Scientist: The target is a ribbon-helix-helix protein, CopG domain-containing, from the TACK group; this may be one domain of it.
Target sequence: MILVIRGVDNKKLREFKAEAKRRGLSLSQALEEAIELWLKKVEADENNAAYEREKNRLKEYYGKYAVFAYGKLLGVYETLEDVTETLKKLSQRPRHSIVVRIGIDDAARAEMEWWGGSLSKSKL
The starting binder is an antibody Fv, numbered sequentially along each chain: VH: QVQLVQSGAEVKKPGASVKVSCKASGYNFTDYLMHWVRQAPGQRPEWMGWIDPEIGVTKYSQKFQDRVNLTRDTSASTVFMELINLRFEDTAIYYCIRQGKSGPWGQGTLVTVSS VL: EIVLTQSPLSLPVTLGQPASISCRSSQDLSDLLGNNNLNWFQQRPGQSPRRLIYKASNRDSGVPDRFSGSGSGTDFTLRISRVEAEDIGVYYCMQNHGNTYTFGQGTRLEIK

Predicted structure:
């Protein structure tokens, strides 16, 4: 697809192009990576906000696992197997989810990502 | 596969204490609460409490809170249940139960309190 | 404390006939998402309890499909569509709402 964008900061664009070249990426490959990272950040911000809204109501479920995706609480689960099965059954795979052990983990340590159809913990 | 292996049967006198072990395998020991439940002959199971094996935090039922102590040894993937000041009515099979475990409970540990 | 009340406490049945066991909770067992934290256990003579149903209606792995659970909120039912000889034993409902457990009194299933 051809995309024309106007009004982008020239310094930022030059730096972006230079970095793509150093990494052996085409400009379109680098842009697709940037778009994916931005979309993941939007989803992560929504999920973290949902976690903050719900965390006090979750305290009675100490030791269980809560899952957040699509900016909302998906459920509270007894086992990580149940969490995995629930996430695999989603009709649209989220770019970001939170899987937290209630009362033990914090949201930053519990973030999960989809990488090529597999579930992994978020980096940073 | 998840396995919980408990220590053997015990015979105790009133006023004594008992410590039952529960060794876990087949999963990450610190990922789930470990519950303890007992069942006296002909009675319903009674929940005694849980331990979080990651940090050692416990919660006890009000009935047992003054007499039960749960501990763990993470290096051995083992939880311990201690019940003090034993009475005749404490005669029961004691079970450790992993949070969310499917299938049968473990083999249980018969504790008999007799003079 | 959440109290579970089962009925009947004794249930004589004829082989091949259906059976139903009721469990009533003193509190609503639905979680924040409307899932009901009510389980059914089977205890055969001389054996430890085995989970049959979790979250009111989900059959555990290896449990025959003649067992089903239903209900919500405070009222729950275990149904056996056709009782077999191996189904003899005591059936317990159990709540795992929050992080504690409570058990019903049990229902003894007997063959007439």
């Amino acid at each position: 697809m051809i995309l024309v964008i106007r009004g982008v900061d020239n310094k930022k664009l030059r730096e972006f192009k230079a970095e793509a070249k150093r990494r052996g990426l085409s400009l379109s490959q680098a842009l697709e990576e940037a778009i994916e990272l931005w979309l993941k950040k939007v989803e992560a911000d929504e999920n973290n906000a949902a976690y903050e809204r719900e965390k006090n109501r979750l305290k009675e479920y100490y030791g269980k696992y809560a899952v957040f995706a699509y900016g909302k609480l998906l459920g509270v689960y007894e086992t990580l197997e149940d969490v995995t099965e629930t996430l695999k059954k989603l009709s649209q795979r989220p770019r970001h989810s939170i899987v937290v052990r209630i009362g033990i983990d914090d949201a930053a340590r519990a973030e999960m990502e989809w990488w090529g159809g597999s579930l992994s913990k978020s980096k940073l | 596969q998840v396995q919980l292996v408990q220590s053997g049967a015990e015979v105790k006198k009133p006023g004594a204490s008992v410590k039952v072990s529960c060794k876990a395998s087949g999963y990450n020991f610190t990922d789930y609460l470990m519950h303890w439940v007992r069942q006296a002959p002909g009675q319903r199971p009674e929940w005694m409490g849980w331990i979080d094996p990651e940090i050692g935090v416990t919660k006890y039922s009000q009935k047992f809170q003054d007499r039960v102590n749960l501990t763990r040894d993470t290096s051995a993937s083992t939880v311990f249940m201690e019940l003090i000041n034993l009475r005749f009515e404490d005669t029961a099979i004691y079970y450790c139960i992993r949070q969310g475990k499917s299938g049968p409970w473990g083999q249980g540990t018969l504790v008999t309190v007799s003079s | 404390e959440i109290v579970l009340t089962q009925s009947p406490l004794s249930l004589p049945v004829t082989l091949g006939q259906p059976a139903s066991i009721s469990c009533r909770s003193s509190q609503d067992l639905s979680d924040l998402l409307g899932n009901n934290n009510l389980n059914w256990f089977q205890q055969r003579p001389g054996q430890s309890p085995r989970r049959l149903i979790y979250k009111a209606s989900n059959r555990d792995s290896g449990v025959p499909d003649r067992f089903s659970g239903s209900g919500s909120g405070t009222d729950f039912t275990l149904r056996i569509s056709r009782v077999e000889a191996e189904d003899i034993g005591v059936y317990y409902c159990m709540q795992n709402h929050g992080n504690t457990y409570t058990f019903g009194q049990g229902t003894r299933l007997e063959i007439k």
Both the structures and the binding effects discussed here are computational predictions; no experimental measurements are used. The first step is the mutation light N99D, in CDR-L3. What happens?

Colleague: Computed binding goes down sharply, and the incumbent stays. Light N99 hydrogen-bonds to the target's E60 through both backbone and side chain, and lies against Y62. With D99, the model no longer settles on a reliable way for the chains to dock. Aspartate is nearly the same size but negatively charged, so repulsion from the acidic E60 is a likely reason.

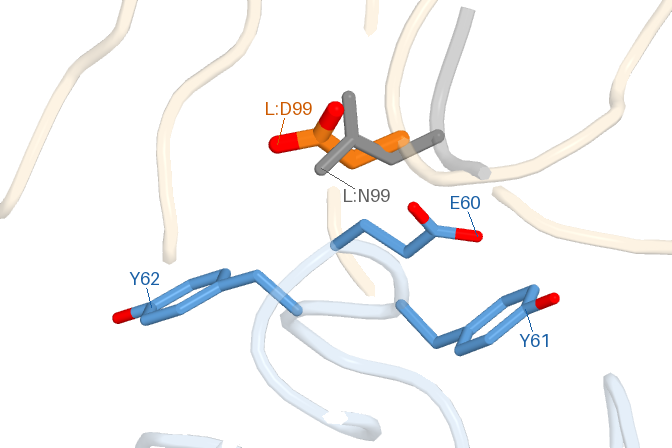
Close-up of light N99D, old side chain gray, new one orange, with the target's E60, Y61 and Y62 in blue. Throughout, dashed lines are the polar contacts of just the one model drawn; the text counts only contacts that most of the models share.

Scientist: On the heavy chain, the next step is G100K in CDR-H3. Does a long, positive side chain help there?

Colleague: No, the predicted effect is strongly negative, so G100 stays. In the incumbent, heavy G100 offers only its backbone, which hydrogen-bonds to the target's E78. The K100 version has no dependable docked arrangement. Lysine's charge might seem suited to E78, so its bulk, where there was no side chain at all, is perhaps the problem.

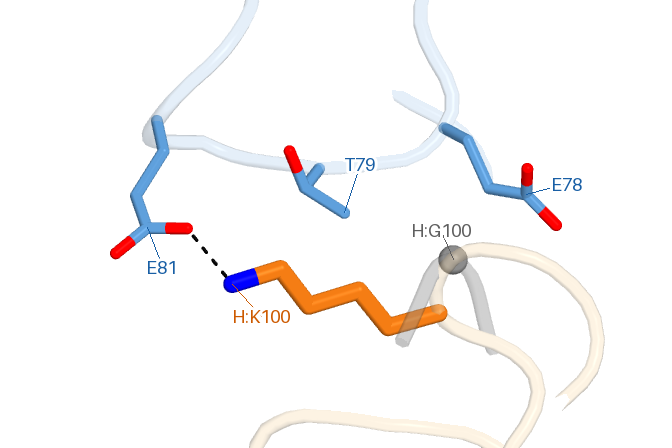
Close-up of heavy G100K, with the target's E78, T79 and E81.

Scientist: And heavy P53T, in CDR-H2?

Colleague: The calculation sees practically no difference, and the incumbent is kept. Neither P53 nor T53 holds a lasting contact with the target, which fits a neutral result. The backbone hydrogen bond from heavy G100 to E78 does drop out of the model, yet predicted binding doesn't suffer, so that bond may matter little.

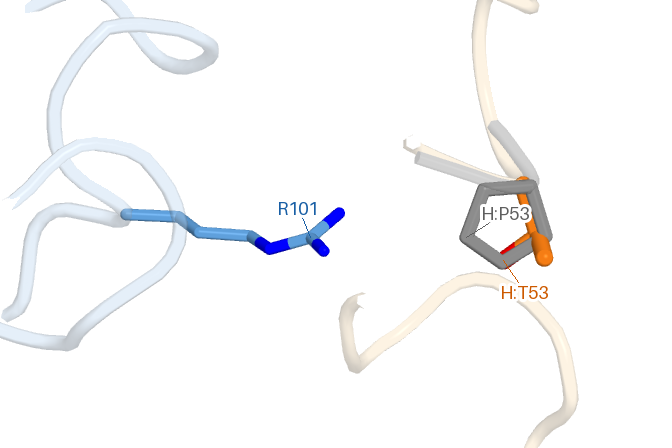
Close-up of heavy P53T, with the target's R101.

Scientist: Back to CDR-L3 for light G98W. What does a large aromatic do there?

Colleague: It is much less likely to bind, by the model, and is not carried forward. Light G98 uses its backbone to hydrogen-bond to the target's K64. Once W98 is in place, the predicted complex becomes too uncertain to read contacts from. The simplest inference is that tryptophan is too big for this spot.

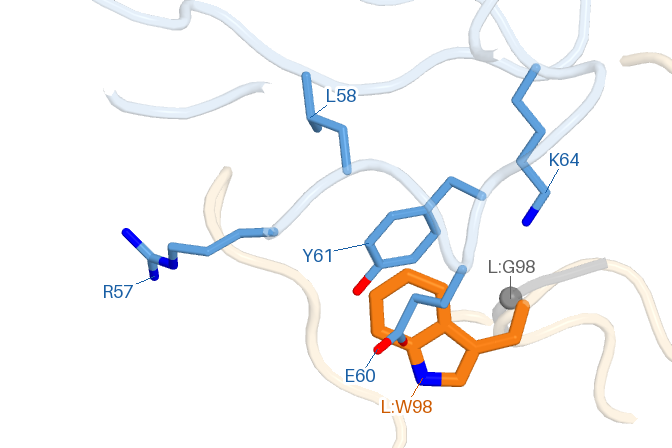
Close-up of light G98W, laid onto the earlier design's pose, with the target's R57, L58, E60, Y61 and K64.

Scientist: The same position gets a smaller greasy residue next: light G98L.

Colleague: That is heavily disfavored by the calculation too, and G98 remains. The backbone bond to K64 is again the contact at stake, and again no trustworthy interface comes out. Leucine is smaller than tryptophan but still adds a bulky side chain, so crowding remains a reasonable guess.

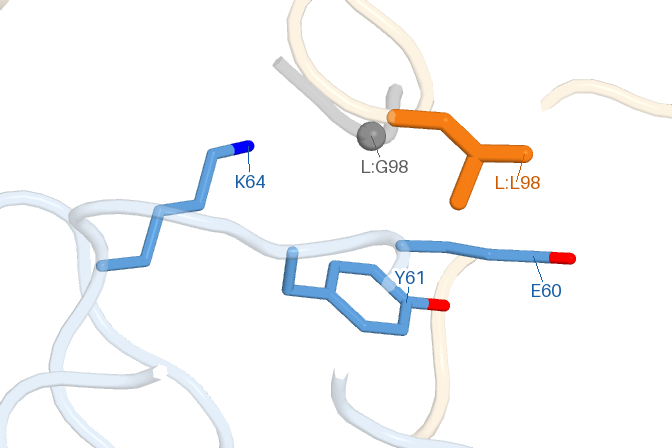
Close-up of light G98L, with the target's E60, Y61 and K64.

Scientist: Now heavy Y32F, in CDR-H1. That only takes away a hydroxyl.

Colleague: Even so, the modelled interaction gets far weaker, and the incumbent keeps its tyrosine. Heavy Y32 lies against the target's Y65 and T79, and its side chain hydrogen-bonds to E81 and to the backbone of L80. Phenylalanine keeps the ring but cannot make those two bonds, which probably explains much of the loss. With F32, the docking itself becomes unclear.

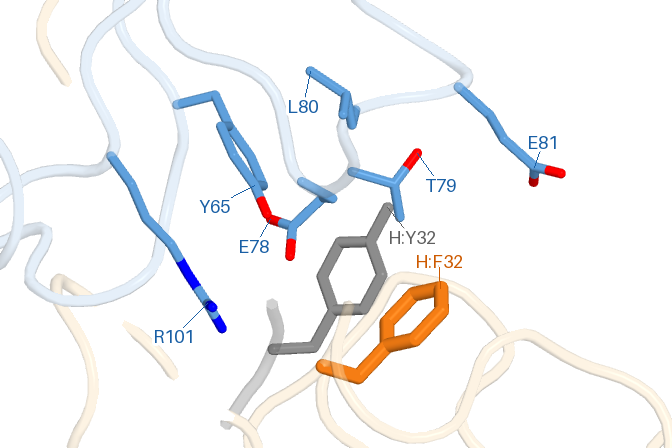
Close-up of heavy Y32F, with the target's Y65, E78, T79, L80, E81 and R101.

Scientist: One residue along, the step is heavy L33G. What does the model say?

Colleague: Computed binding drops a long way, so L33 stays. Heavy L33 rests on the target's Y62 and G63. Glycine has no side chain to cover them, and that missing contact may be part of the reason. The G33 model offers no firm placement to check this against.

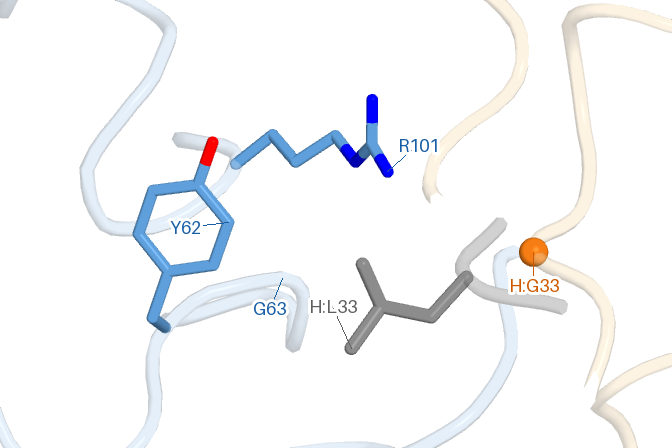
Close-up of heavy L33G, laid onto the earlier design's pose, with the target's Y62, G63 and R101.

Scientist: Light G98 comes up again, this time as G98S. Is a small side chain tolerated?

Colleague: Not by the model: the predicted effect is again strongly negative, and the incumbent is unchanged. Serine is small and polar, so neither great bulk nor greasiness can account for all three failures at this position. What W, L and S share is having a side chain where glycine has none, and that may be enough to disturb the backbone's bond to K64. The S98 complex is itself poorly resolved.

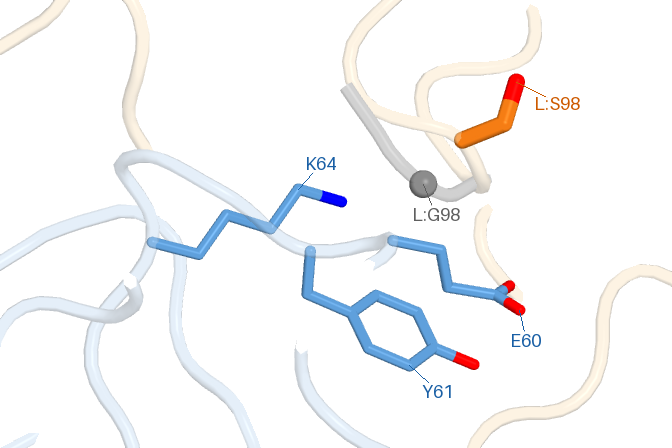
Close-up of light G98S, laid onto the earlier design's pose, with the target's E60, Y61 and K64.

Scientist: Heavy L33I, then. Isoleucine is as greasy as leucine and the same size.

Colleague: It is still strongly disfavored by the calculation, and leucine is retained. Size and greasiness alone therefore don't explain what L33 does against Y62 and G63. Isoleucine branches closer to the backbone, so side-chain shape may matter here. As with glycine, no solid docked model emerges, so the contacts can't confirm it.

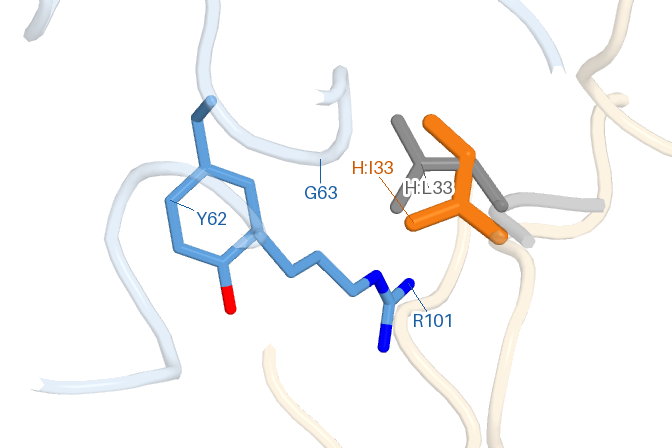
Close-up of heavy L33I, laid onto the earlier design's pose, with the target's Y62, G63 and R101.

Scientist: In CDR-H3, the step is heavy Q99T, one polar residue for another.

Colleague: It is far less likely to bind, by the model, and Q99 is kept. The side chain of heavy Q99 hydrogen-bonds to the target's backbone at G63 and E78. Threonine is polar but shorter, so it probably can't reach both. The T99 prediction leaves the binding mode open.

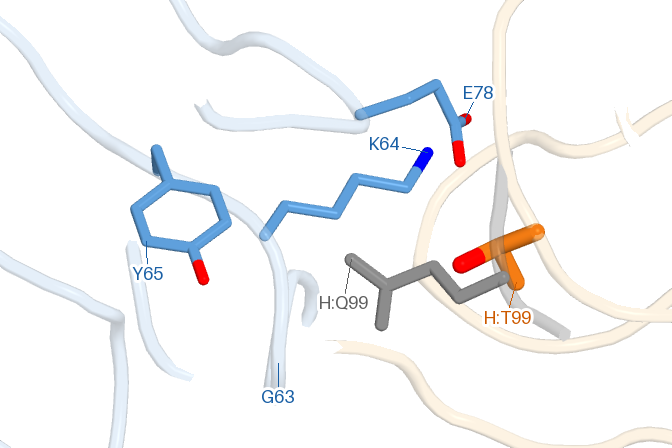
Close-up of heavy Q99T, with the target's G63, K64, Y65 and E78.

Scientist: Heavy E54I, in CDR-H2, swaps a charged residue for a greasy one. How does it fare?

Colleague: Computed binding goes up, and I54 becomes part of the new incumbent. Heavy E54 forms a salt bridge with the target's R101; I54 gives that up and lies against the same arginine instead. Heavy D52 already pairs with R101 through a salt bridge, so a second acid may add little, while a greasy contact adds something different.

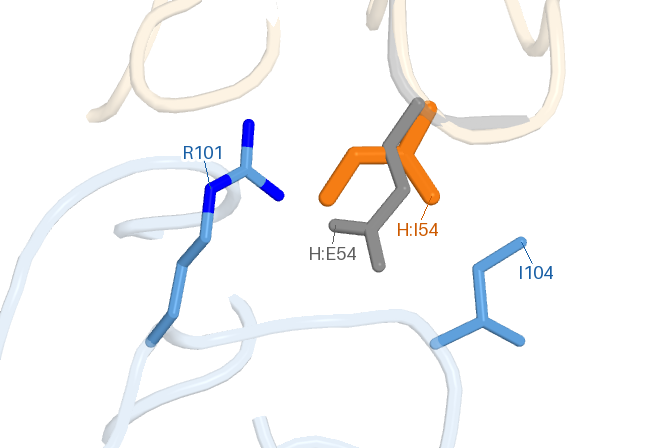
Close-up of heavy E54I, with the target's R101 and I104.

Scientist: With I54 in place, the next mutation is heavy R98P, in CDR-H3.

Colleague: The modelled interaction gets weaker, and the incumbent keeps R98. Heavy R98 has only a marginal contact with the target's T79, and P98 has none that lasts. Heavy K101 even gains a salt bridge with E81, so the contacts don't explain the decline. Proline stiffens the backbone, which may disturb the loop.

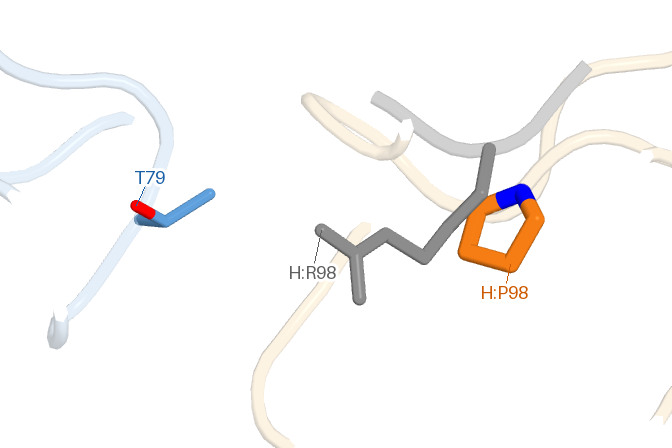
Close-up of heavy R98P, with the target's T79.

Scientist: Heavy D52S removes a charge in CDR-H2. What is the result?

Colleague: It is disfavored by the calculation, so D52 stays. Heavy D52 hydrogen-bonds to and lies against the target's Y62, and forms a salt bridge with R101. S52 keeps only faint contact with Y62 and I104. Heavy D31 also loses its backbone bond to R101, and a new contact between heavy I54 and I104 doesn't make up for it. Serine is uncharged, so it cannot replace the salt bridge.

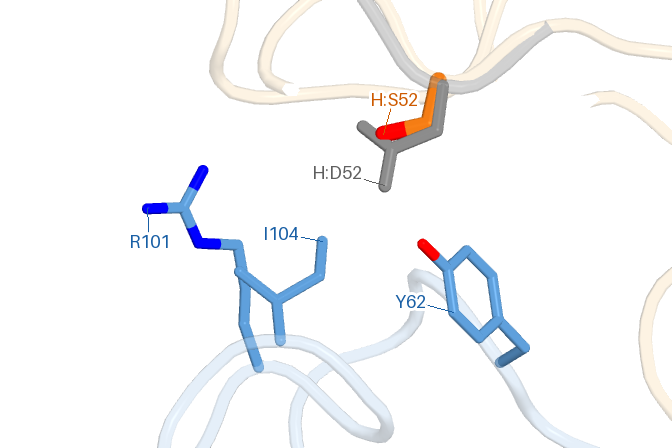
Close-up of heavy D52S, with the target's Y62, R101 and I104.

Scientist: And light L33V, in CDR-L1, which trims a greasy side chain slightly?

Colleague: The predicted effect is positive, and V33 joins the incumbent. V33 touches the same target residues as L33 did: L73, L74 and G75. The visible change is next door, where light L32 now also reaches L58. Perhaps the smaller valine lets its neighbor settle better, though the contacts alone don't prove it.

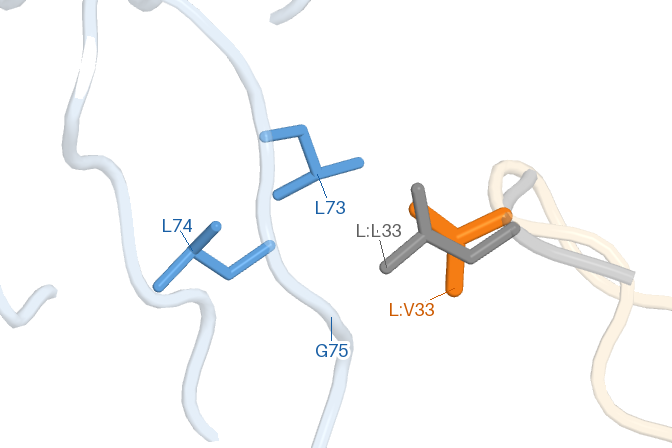
Close-up of light L33V, with the target's L73, L74 and G75.

Scientist: Where does that leave the design?

Colleague: The best design is the starting Fv with heavy E54I + light L33V. It is predicted to bind far better than the start, though confidence in its modelled interface is only moderate.
Final design: VH: QVQLVQSGAEVKKPGASVKVSCKASGYNFTDYLMHWVRQAPGQRPEWMGWIDPIIGVTKYSQKFQDRVNLTRDTSASTVFMELINLRFEDTAIYYCIRQGKSGPWGQGTLVTVSS VL: EIVLTQSPLSLPVTLGQPASISCRSSQDLSDLVGNNNLNWFQQRPGQSPRRLIYKASNRDSGVPDRFSGSGSGTDFTLRISRVEAEDIGVYYCMQNHGNTYTFGQGTRLEIK

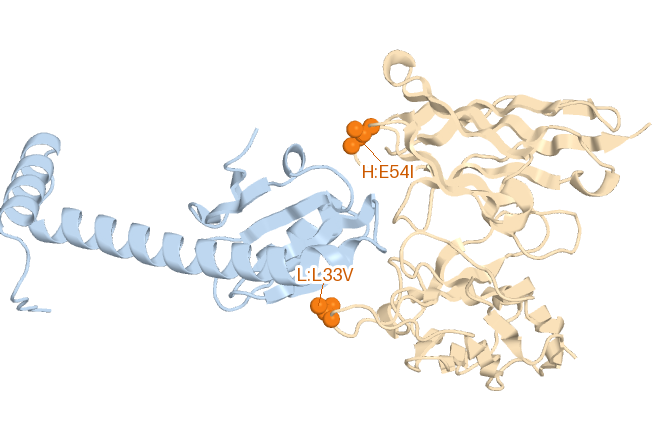
The whole final complex, target pale blue and binder pale orange, with the side chains that differ from the start as orange spheres.

Scientist: So what does this target want from a binder?

Colleague: On the heavy chain, the predictions favor an acid at 52 for the target's R101 and Y62, with a greasy residue at 54 beside that arginine. They favor tyrosine at 32, hydroxyl included, for L80 and E81; leucine at 33, since glycine and isoleucine both fail; and glutamine at 99, long enough for the backbone of G63 and E78.

On the light chain, they favor a greasy CDR-L1 tip against L58, L73 and L74, with valine ahead of leucine at 33. Asparagine suits 99, next to E60, and glycine suits 98, where every side chain tried does badly.

What to avoid, by the same predictions, is an added acid beside E60, a lysine at heavy 100 and a proline at heavy 98. Heavy W50 and light N96 also make contacts in the final model, but no step tests them, so their importance remains open.